# A nanobody against 3-oxoacyl-[acyl-carrier protein] reductase

The nanobody covered a patch of strands, flanking helices and loop residues on 3-oxoacyl-[acyl-carrier protein] reductase from Bacilli. All structures and outcomes here came from a prediction model rather than measurement, and real binding may differ.

Target sequence: MDLKLFNKTALVTGSTKGIGRAIAESLAAEGVNIIINGRTLEAVEQVVTEIRDKFPTVKVGLAPYDLSVEKQRQQLFEAFPEIDILVNNMGIFEPATFSELELDDWRYYFEVNSLSGLALSNHYLPKMLKKDQNGRIIFIASEAAIMPSPEMPHYSMTKTMNLSLSKTLSWEARATSVTVNTVMPGSTLTEGVVGMLKRLYPEYSQERAEKEFMAKNRSGSIIQRLIRPEEIGNFVCFVASPLAGAFQGEALRMDGGLVPTIF

Starting nanobody: DVQLQASGGGSVQAGGSLRLSCVASQNIAIFNAVGWYRQVPGSQRERVALILSGIPYYAGSVEGRFTISRDNAKNSIYLQMNNLKPEDSAVYYCRAETLDPYWGQGTQVTVSS

The two are predicted to dock like this:
Amino acid sequence: MDLKLFNKTALVTGSTKGIGRAIAESLAAEGVNIIINGRTLEAVEQVVTEIRDKFPTVKVGLAPYDLSVEKQRQQLFEAFPEIDILVNNMGIFEPATFSELELDDWRYYFEVNSLSGLALSNHYLPKMLKKDQNGRIIFIASEAAIMPSPEMPHYSMTKTMNLSLSKTLSWEARATSVTVNTVMPGSTLTEGVVGMLKRLYPEYSQERAEKEFMAKNRSGSIIQRLIRPEEIGNFVCFVASPLAGAFQGEALRMDGGLVPTIF
Amino acid sequence: DVQLQASGGGSVQAGGSLRLSCVASQNIAIFNAVGWYRQVPGSQRERVALILSGIPYYAGSVEGRFTISRDNAKNSIYLQMNNLKPEDSAVYYCRAETLDPYWGQGTQVTVSS
């Protein structure tokens, strides 16, 4: 199947590692020119070099900007005035209880995880609408958006906010070819999760540690494995495709059956 | 198609100074990143200095000694190299990019002790 993505340009925020990196690589494999975003020049340069080497026919741009900062968003907009695909993946999380969190911690999470993606969408969506050639905005949320994590209430709230933002932004694309959707991944085998598994099960292979973790800590998962980042990346490529134009204002769950409700 | 031409290399004694120049065939204002890289035989090119969206970045080994600048009116990128050390000896390449990199040809810098 040809996804019809060749020579489109994508910005993937928070794309130096984890799910964002996998999304960028899956898009590059489909011939999409990729803008790599992260907070440090060193991390962004490393990833840009690796993707250029792996996919020599695509163009790969540097965007070492903290997109929670308005001035740095303006620098991004000046450097990359037009894109076809925006993937809002930038986000932070740390376990914390309500008693450990100050209101400024919540404001910071809102700024990074939700308002940054809104600000980027407000800039690029009107340009996509004017072009009317299958522009795509995709928010990367989490299963925590609909099954909040008691150990990360601030993170969970921002992921729920992204569902609402995606839906309301989709109305701006009414009667056009442009779509705005959210993808909700479940537990995914990222670099951080690999480190956690090694700490929890130092004597086990990674494969065995993953099985034990899923059985004990993710017993509600039907697939009983961590999702692979490339599985998320492949699905995002489809959602970004002109072939996926019937998905509009959707919250698309990919959690391996972890959330026990149908909806 | 963008052409970059680097010049200003040469031989100098330790503690001396050189100024590298790089002239572009197109207006360099279109590039969000302009910089200088260096390479010794048998090694990969390393970033020496970069201006990204108006903000300069320097490798730790040259910070305080080298200064990168750009002059959009002259379509030029400069590297002022002060207090040169023998370990600064390398071929120096200029680079400009937005989505794709463009490289100049190298200019040799040799610092004798």

Residues are numbered sequentially along each chain, not by an antibody scheme. Of the nanobody's three binding loops, CDR1 and CDR2 met around target Tyr65, while CDR3 reached target Arg52, Lys59 and Phe80. Every mutation was made in the nanobody, starting from the best design so far, called the baseline.

## CDR3 and its neighbouring loops

The first design put arginine in place of Leu99 and tyrosine in place of Pro101. Put simply, it was predicted to stick far less tightly. Leu99 had rested against target Lys59 and Phe80, and Pro101 against target Arg52. No reliable pose emerged, so repulsion between the new arginine and the target's lysine was only a possibility.

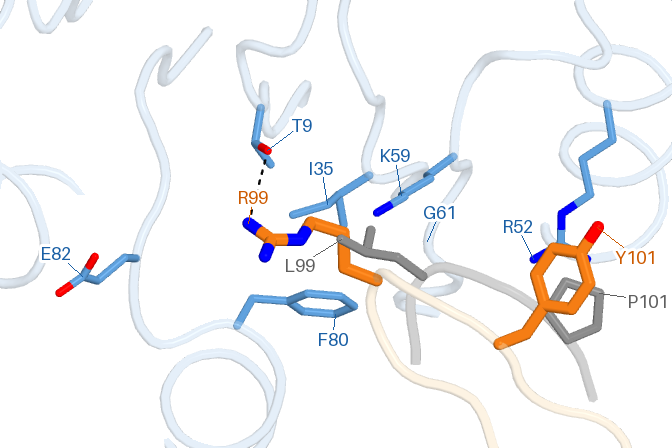
Arginine at 99 and tyrosine at 101 near target Arg52, Lys59 and Phe80, with old side chains gray, new ones orange and target residues blue. These views use one predicted model apiece and draw its polar contacts as dashes; the text counts only contacts that most of the models share.

Glycine in place of Ser53, with valine in place of Leu99, was likely very detrimental to binding. The nanobody could not be placed with confidence. Glycine lacks the hydroxyl that suited hydrogen bonding to target Tyr65, and the shorter valine may have fallen short of target Phe80.

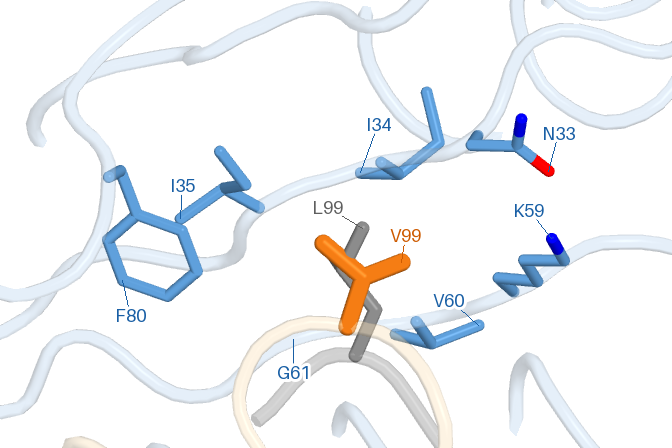
Valine in place of Leu99, near target Lys59 and Phe80.

The predicted outcome of glutamine in place of Asn32 and leucine in place of Pro101 was a gain in binding. The longer amide kept hydrogen bonds to the target's Leu62 backbone and Tyr65, still touched Ala79, and also reached Phe80. Binder Leu101 gave up proline's contact with target Arg52. Either mutation could have been responsible, and both entered the baseline.

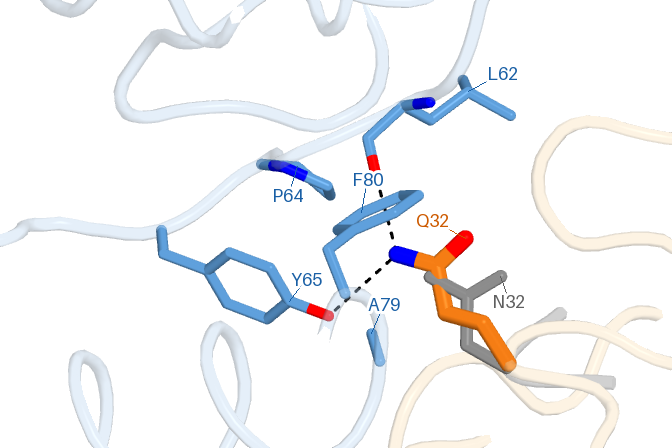
Glutamine in place of Asn32, near target Leu62, Tyr65 and Phe80.

## CDR2 and the charged side of CDR3

For phenylalanine in place of Leu50 and tyrosine in place of Ser53, the model indicated greatly impaired binding. Leu50 had lain against target Leu41, and Ser53 against target Tyr65 and Gln75. The rings may have been too bulky, though there was no dependable pose to check.

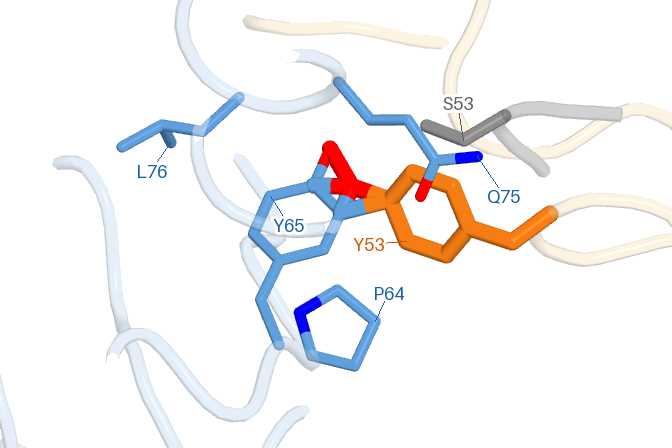
Tyrosine in place of Ser53, near target Tyr65 and Gln75.

A design with glutamate in place of Ser53 and phenylalanine in place of Ile55 was judged worse in predicted binding. Glu53 kept the hydrogen bond to target Tyr65 but lost target Gln75 and approached target Glu78, a plausible source of repulsion. Phe55 found no stable partner, and binder Leu52 lost contact with target Tyr65.

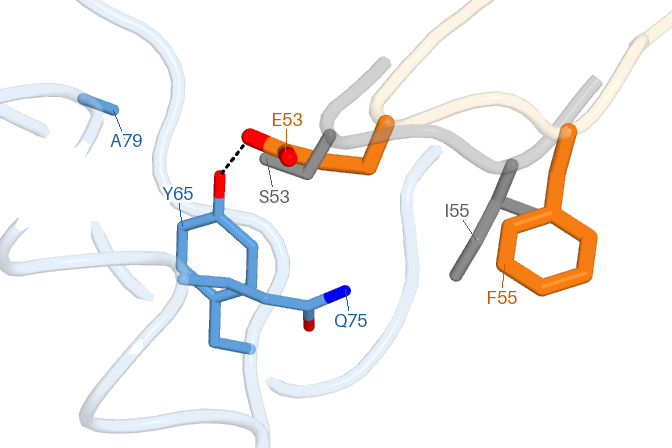
Glutamate at 53 and phenylalanine at 55, near target Tyr65 and Gln75.

With valine in place of Leu50 and isoleucine in place of Glu97, the nanobody was expected to hold on far less tightly. Its pose became uncertain. Isoleucine could not replace the salt bridge from Glu97 to target Arg52, and valine offered less reach toward target Leu41.

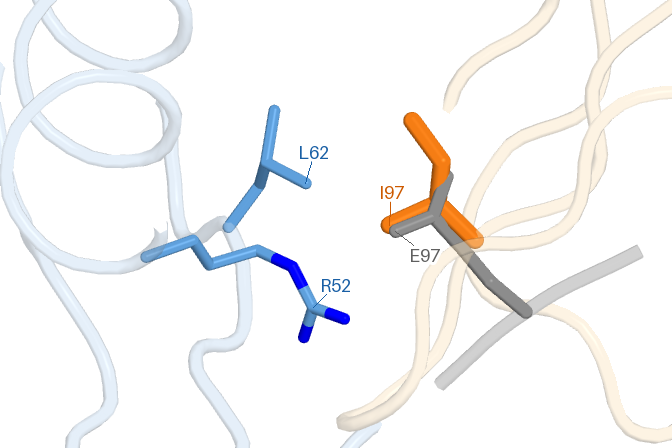
Isoleucine in place of Glu97, near target Arg52 and Leu62.

Arginine in place of Leu50, with tyrosine in place of Leu99, was likely very harmful to binding. No convincing complex formed in the model. A charge beside target Leu41 and a large ring beside target Phe80 may each have disturbed a hydrophobic contact.

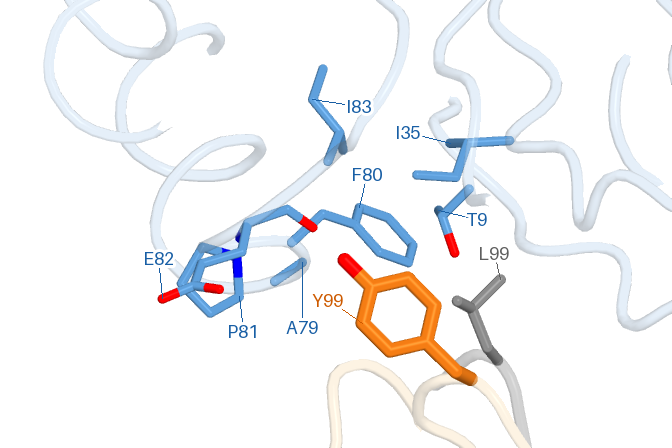
Tyrosine in place of Leu99, laid onto the earlier design's pose near target Thr9, Ile35 and Phe80.

Leucine in place of Ile55 and glutamate in place of Arg95 brought a predicted loss of binding. Ile55 had only grazed target Gln75, and Arg95 had sat near the like-charged target Arg52. Neither replacement made a lasting contact, while framework Tyr37 and Arg47 gained contacts with target Glu45. These apparently helpful changes did not explain the loss.

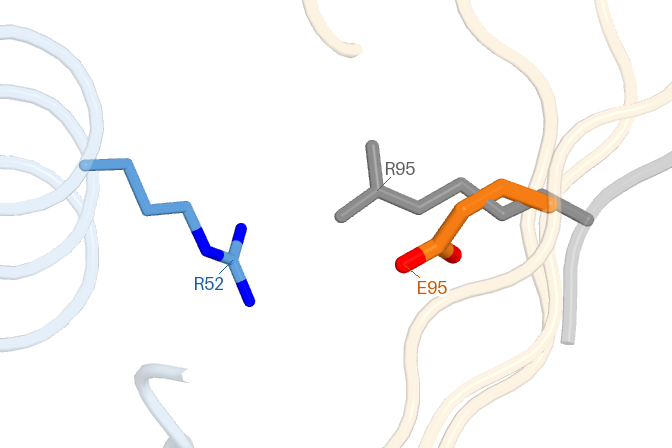
Glutamate in place of Arg95, near target Arg52.

## CDR1 and the surface around target Leu62 and Tyr65

For leucine in place of Ile28 and asparagine in place of Gln32, the model reported improved binding. Position 28 had no persistent target contact before or after. Asn32 kept both hydrogen bonds but no longer reached target Phe80, and binder Thr98 gained a hydrogen bond to the backbone of target Ala79. The loops may have settled differently. The baseline now carried Leu28, the restored Asn32 and Leu101.

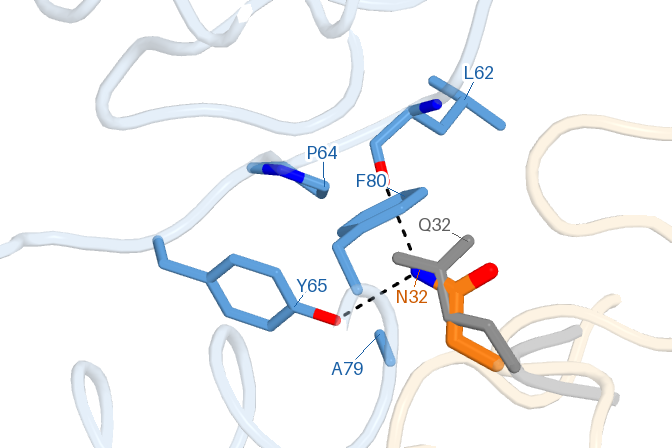
Asparagine in place of Gln32, near target Leu62, Tyr65 and Ala79.

The design with glutamine in place of Asn32 and aspartate in place of Ser53 was rated below this baseline for predicted binding. Gln32 regained target Phe80, and Asp53 kept serine's contacts with target Tyr65 and Gln75. The contacts gave no explanation, although partly burying a charge can be costly.

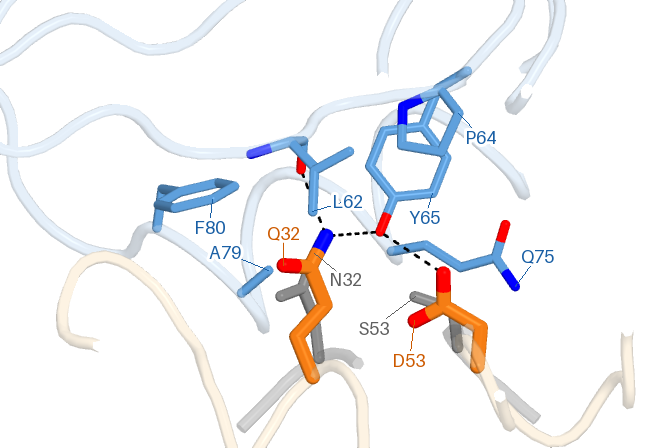
Glutamine at 32 and aspartate at 53, near target Tyr65, Gln75 and Phe80.

Tryptophan in place of Leu52 and glycine in place of Tyr57 made the modelled grip far weaker. Leu52 had touched target Pro64, and Tyr57 had covered target Leu41. Crowding at one site and a gap at the other were plausible, but the pose was too uncertain to tell.

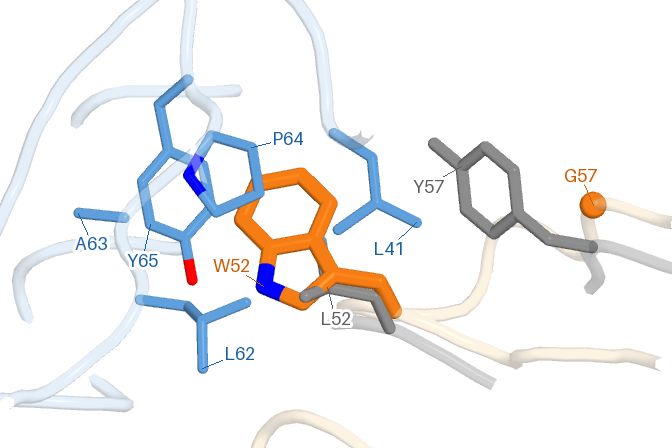
Tryptophan at 52 and glycine at 57, near target Leu41 and Pro64.

Glutamine in place of Ala33, with tyrosine in place of Glu97, was likely a major setback for binding. The model found no trustworthy arrangement. The acidic partner of target Arg52 was again removed, and glutamine added bulk where alanine had made no regular target contact.

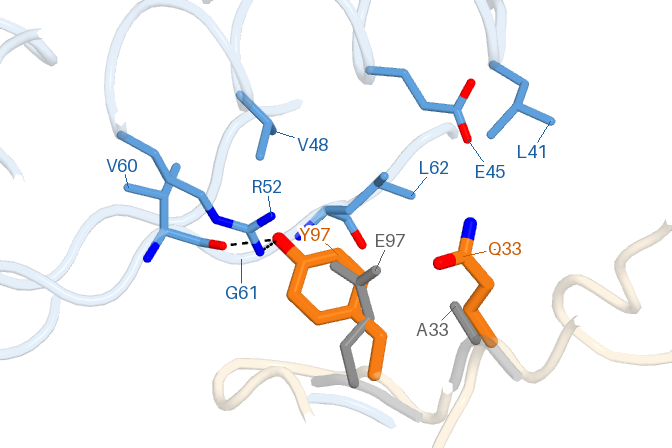
Glutamine at 33 and tyrosine at 97, near target Arg52 and Leu62.

## CDR3 along the target strand, with CDR1 alongside

The computed outcome of alanine in place of Thr98 and glutamate in place of Asp100 was a loss of binding. Ala98 only brushed the target and lost the hydrogen bond to its Ala79 backbone, whereas Glu100 preserved the salt bridge to target Lys59. The missing hydroxyl was a plausible cause, though it was not tested alone.

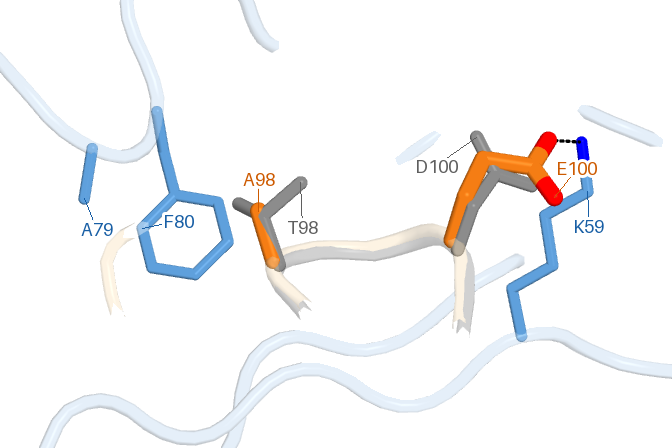
Alanine at 98 and glutamate at 100, near target Lys59 and Ala79.

For glutamine in place of Asn32 and proline in place of Leu101, the model returned severely impaired binding. Gln32 touched target Phe80, Pro101 met target Arg52 again, and binder Leu99 recovered a backbone hydrogen bond with target Val60. However, Thr98 lost its bond to target Ala79 and Asp100 its salt bridge to target Lys59, suggesting that rigid proline may have reshaped CDR3.

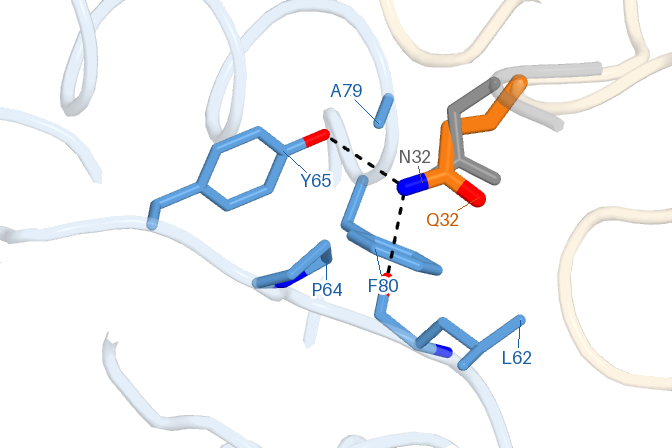
Glutamine in place of Asn32, near target Tyr65, Ala79 and Phe80.

With tyrosine in place of Leu99 and tryptophan in place of Asp100, predicted binding was judged far worse. Tyr99 spread onto target Ile35, Val60 and Gly61, but Trp100 lay against target Val58 and Lys59 without a salt bridge. Binder Glu97 approached the like-charged target Glu45, Tyr57 left target Leu41, and Thr98 lost its hydrogen bond. The larger rings seemed to have shifted the interface.

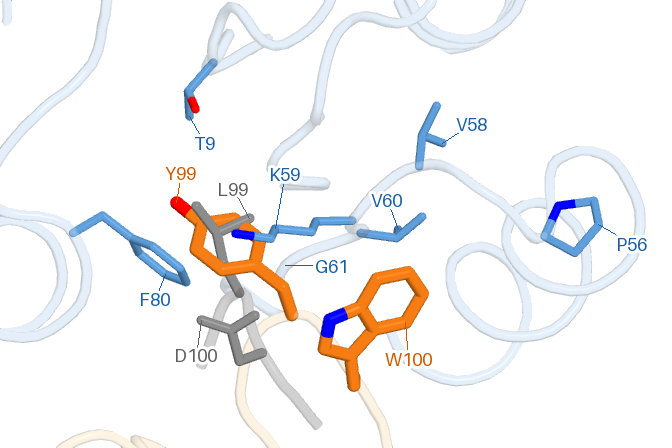
Tyrosine at 99 and tryptophan at 100, near target Val58, Lys59 and Phe80.

Phenylalanine in place of both Tyr57 and Leu99 was predicted to make the nanobody stick much less tightly. Phe99 touched more of the target's strands than leucine had, but Phe57 lost target Leu41 and Thr98 lost its bond to target Ala79. Broader contact apparently did not compensate.

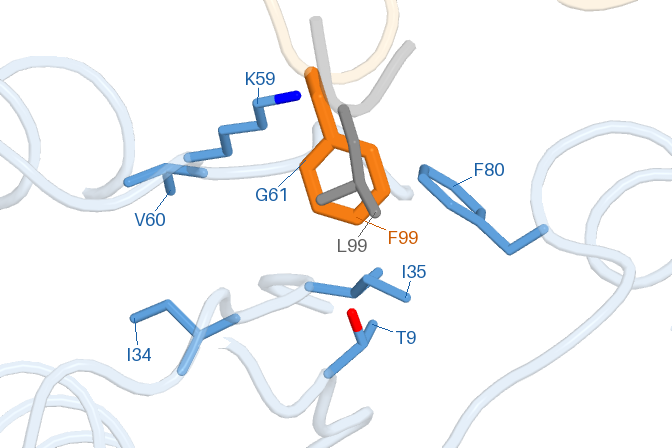
Phenylalanine in place of Leu99, near target Ile35, Lys59 and Phe80.

Glutamine in place of Asn32, with glutamate in place of Leu101, was likely strongly detrimental to binding. Gln32 again reached target Phe80 and Glu101 gained a salt bridge with target Arg52, so contacts did not account for the result. Gln32 had accompanied a smaller loss when paired with Asp53, which suggested that replacing Leu101 contributed.

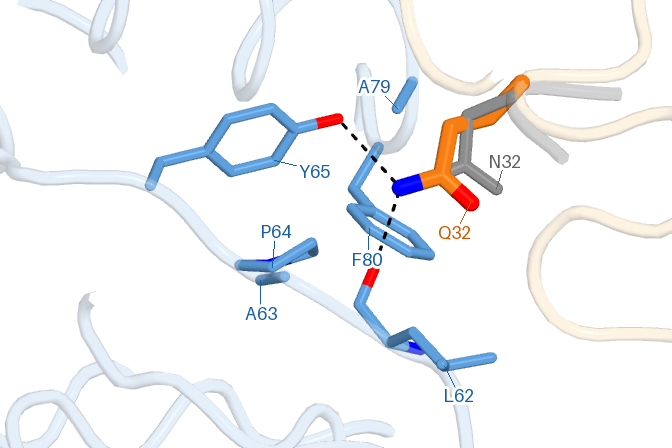
Glutamine in place of Asn32, near target Leu62, Tyr65 and Phe80.

## The whole interface

The best design carried leucine in place of both Ile28 and Pro101, and was predicted to bind far better than the start, in a confidently modelled pose. Neither leucine touched the target consistently, so any benefit was probably indirect, perhaps through loop shape.

Final nanobody: DVQLQASGGGSVQAGGSLRLSCVASQNLAIFNAVGWYRQVPGSQRERVALILSGIPYYAGSVEGRFTISRDNAKNSIYLQMNNLKPEDSAVYYCRAETLDLYWGQGTQVTVSS

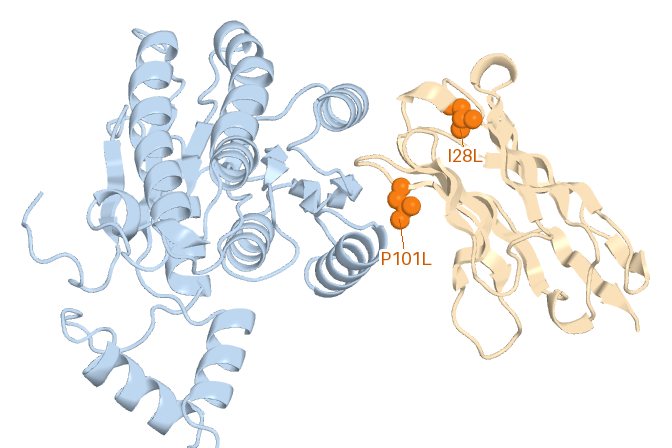
The final complex, with the target pale blue, the nanobody pale orange and the side chains that differ from the start as orange spheres.

The predictions favored small, uncharged polar side chains around target Tyr65, supplied by Asn32 and Ser53, and a hydroxyl at binder position 98 for the backbone of target Ala79. They favored hydrophobic cover from Leu50 and Tyr57 on target Leu41, Leu52 on target Pro64, and Leu99 against target Thr9, Lys59 and Phe80. Complementary charges completed the interface, with binder Arg47, Glu97 and Asp100 facing target Glu45, Arg52 and Lys59 respectively.

Because mutations came in pairs, preferences at single positions remained inferences. Within that limit, the predictions favored keeping leucine at binder positions 28, 50, 99 and 101, and avoiding acids at 53, added bulk in CDR2, aromatic rings at 99 and loss of the acids at 97 and 100, even when a replacement touched more of the target.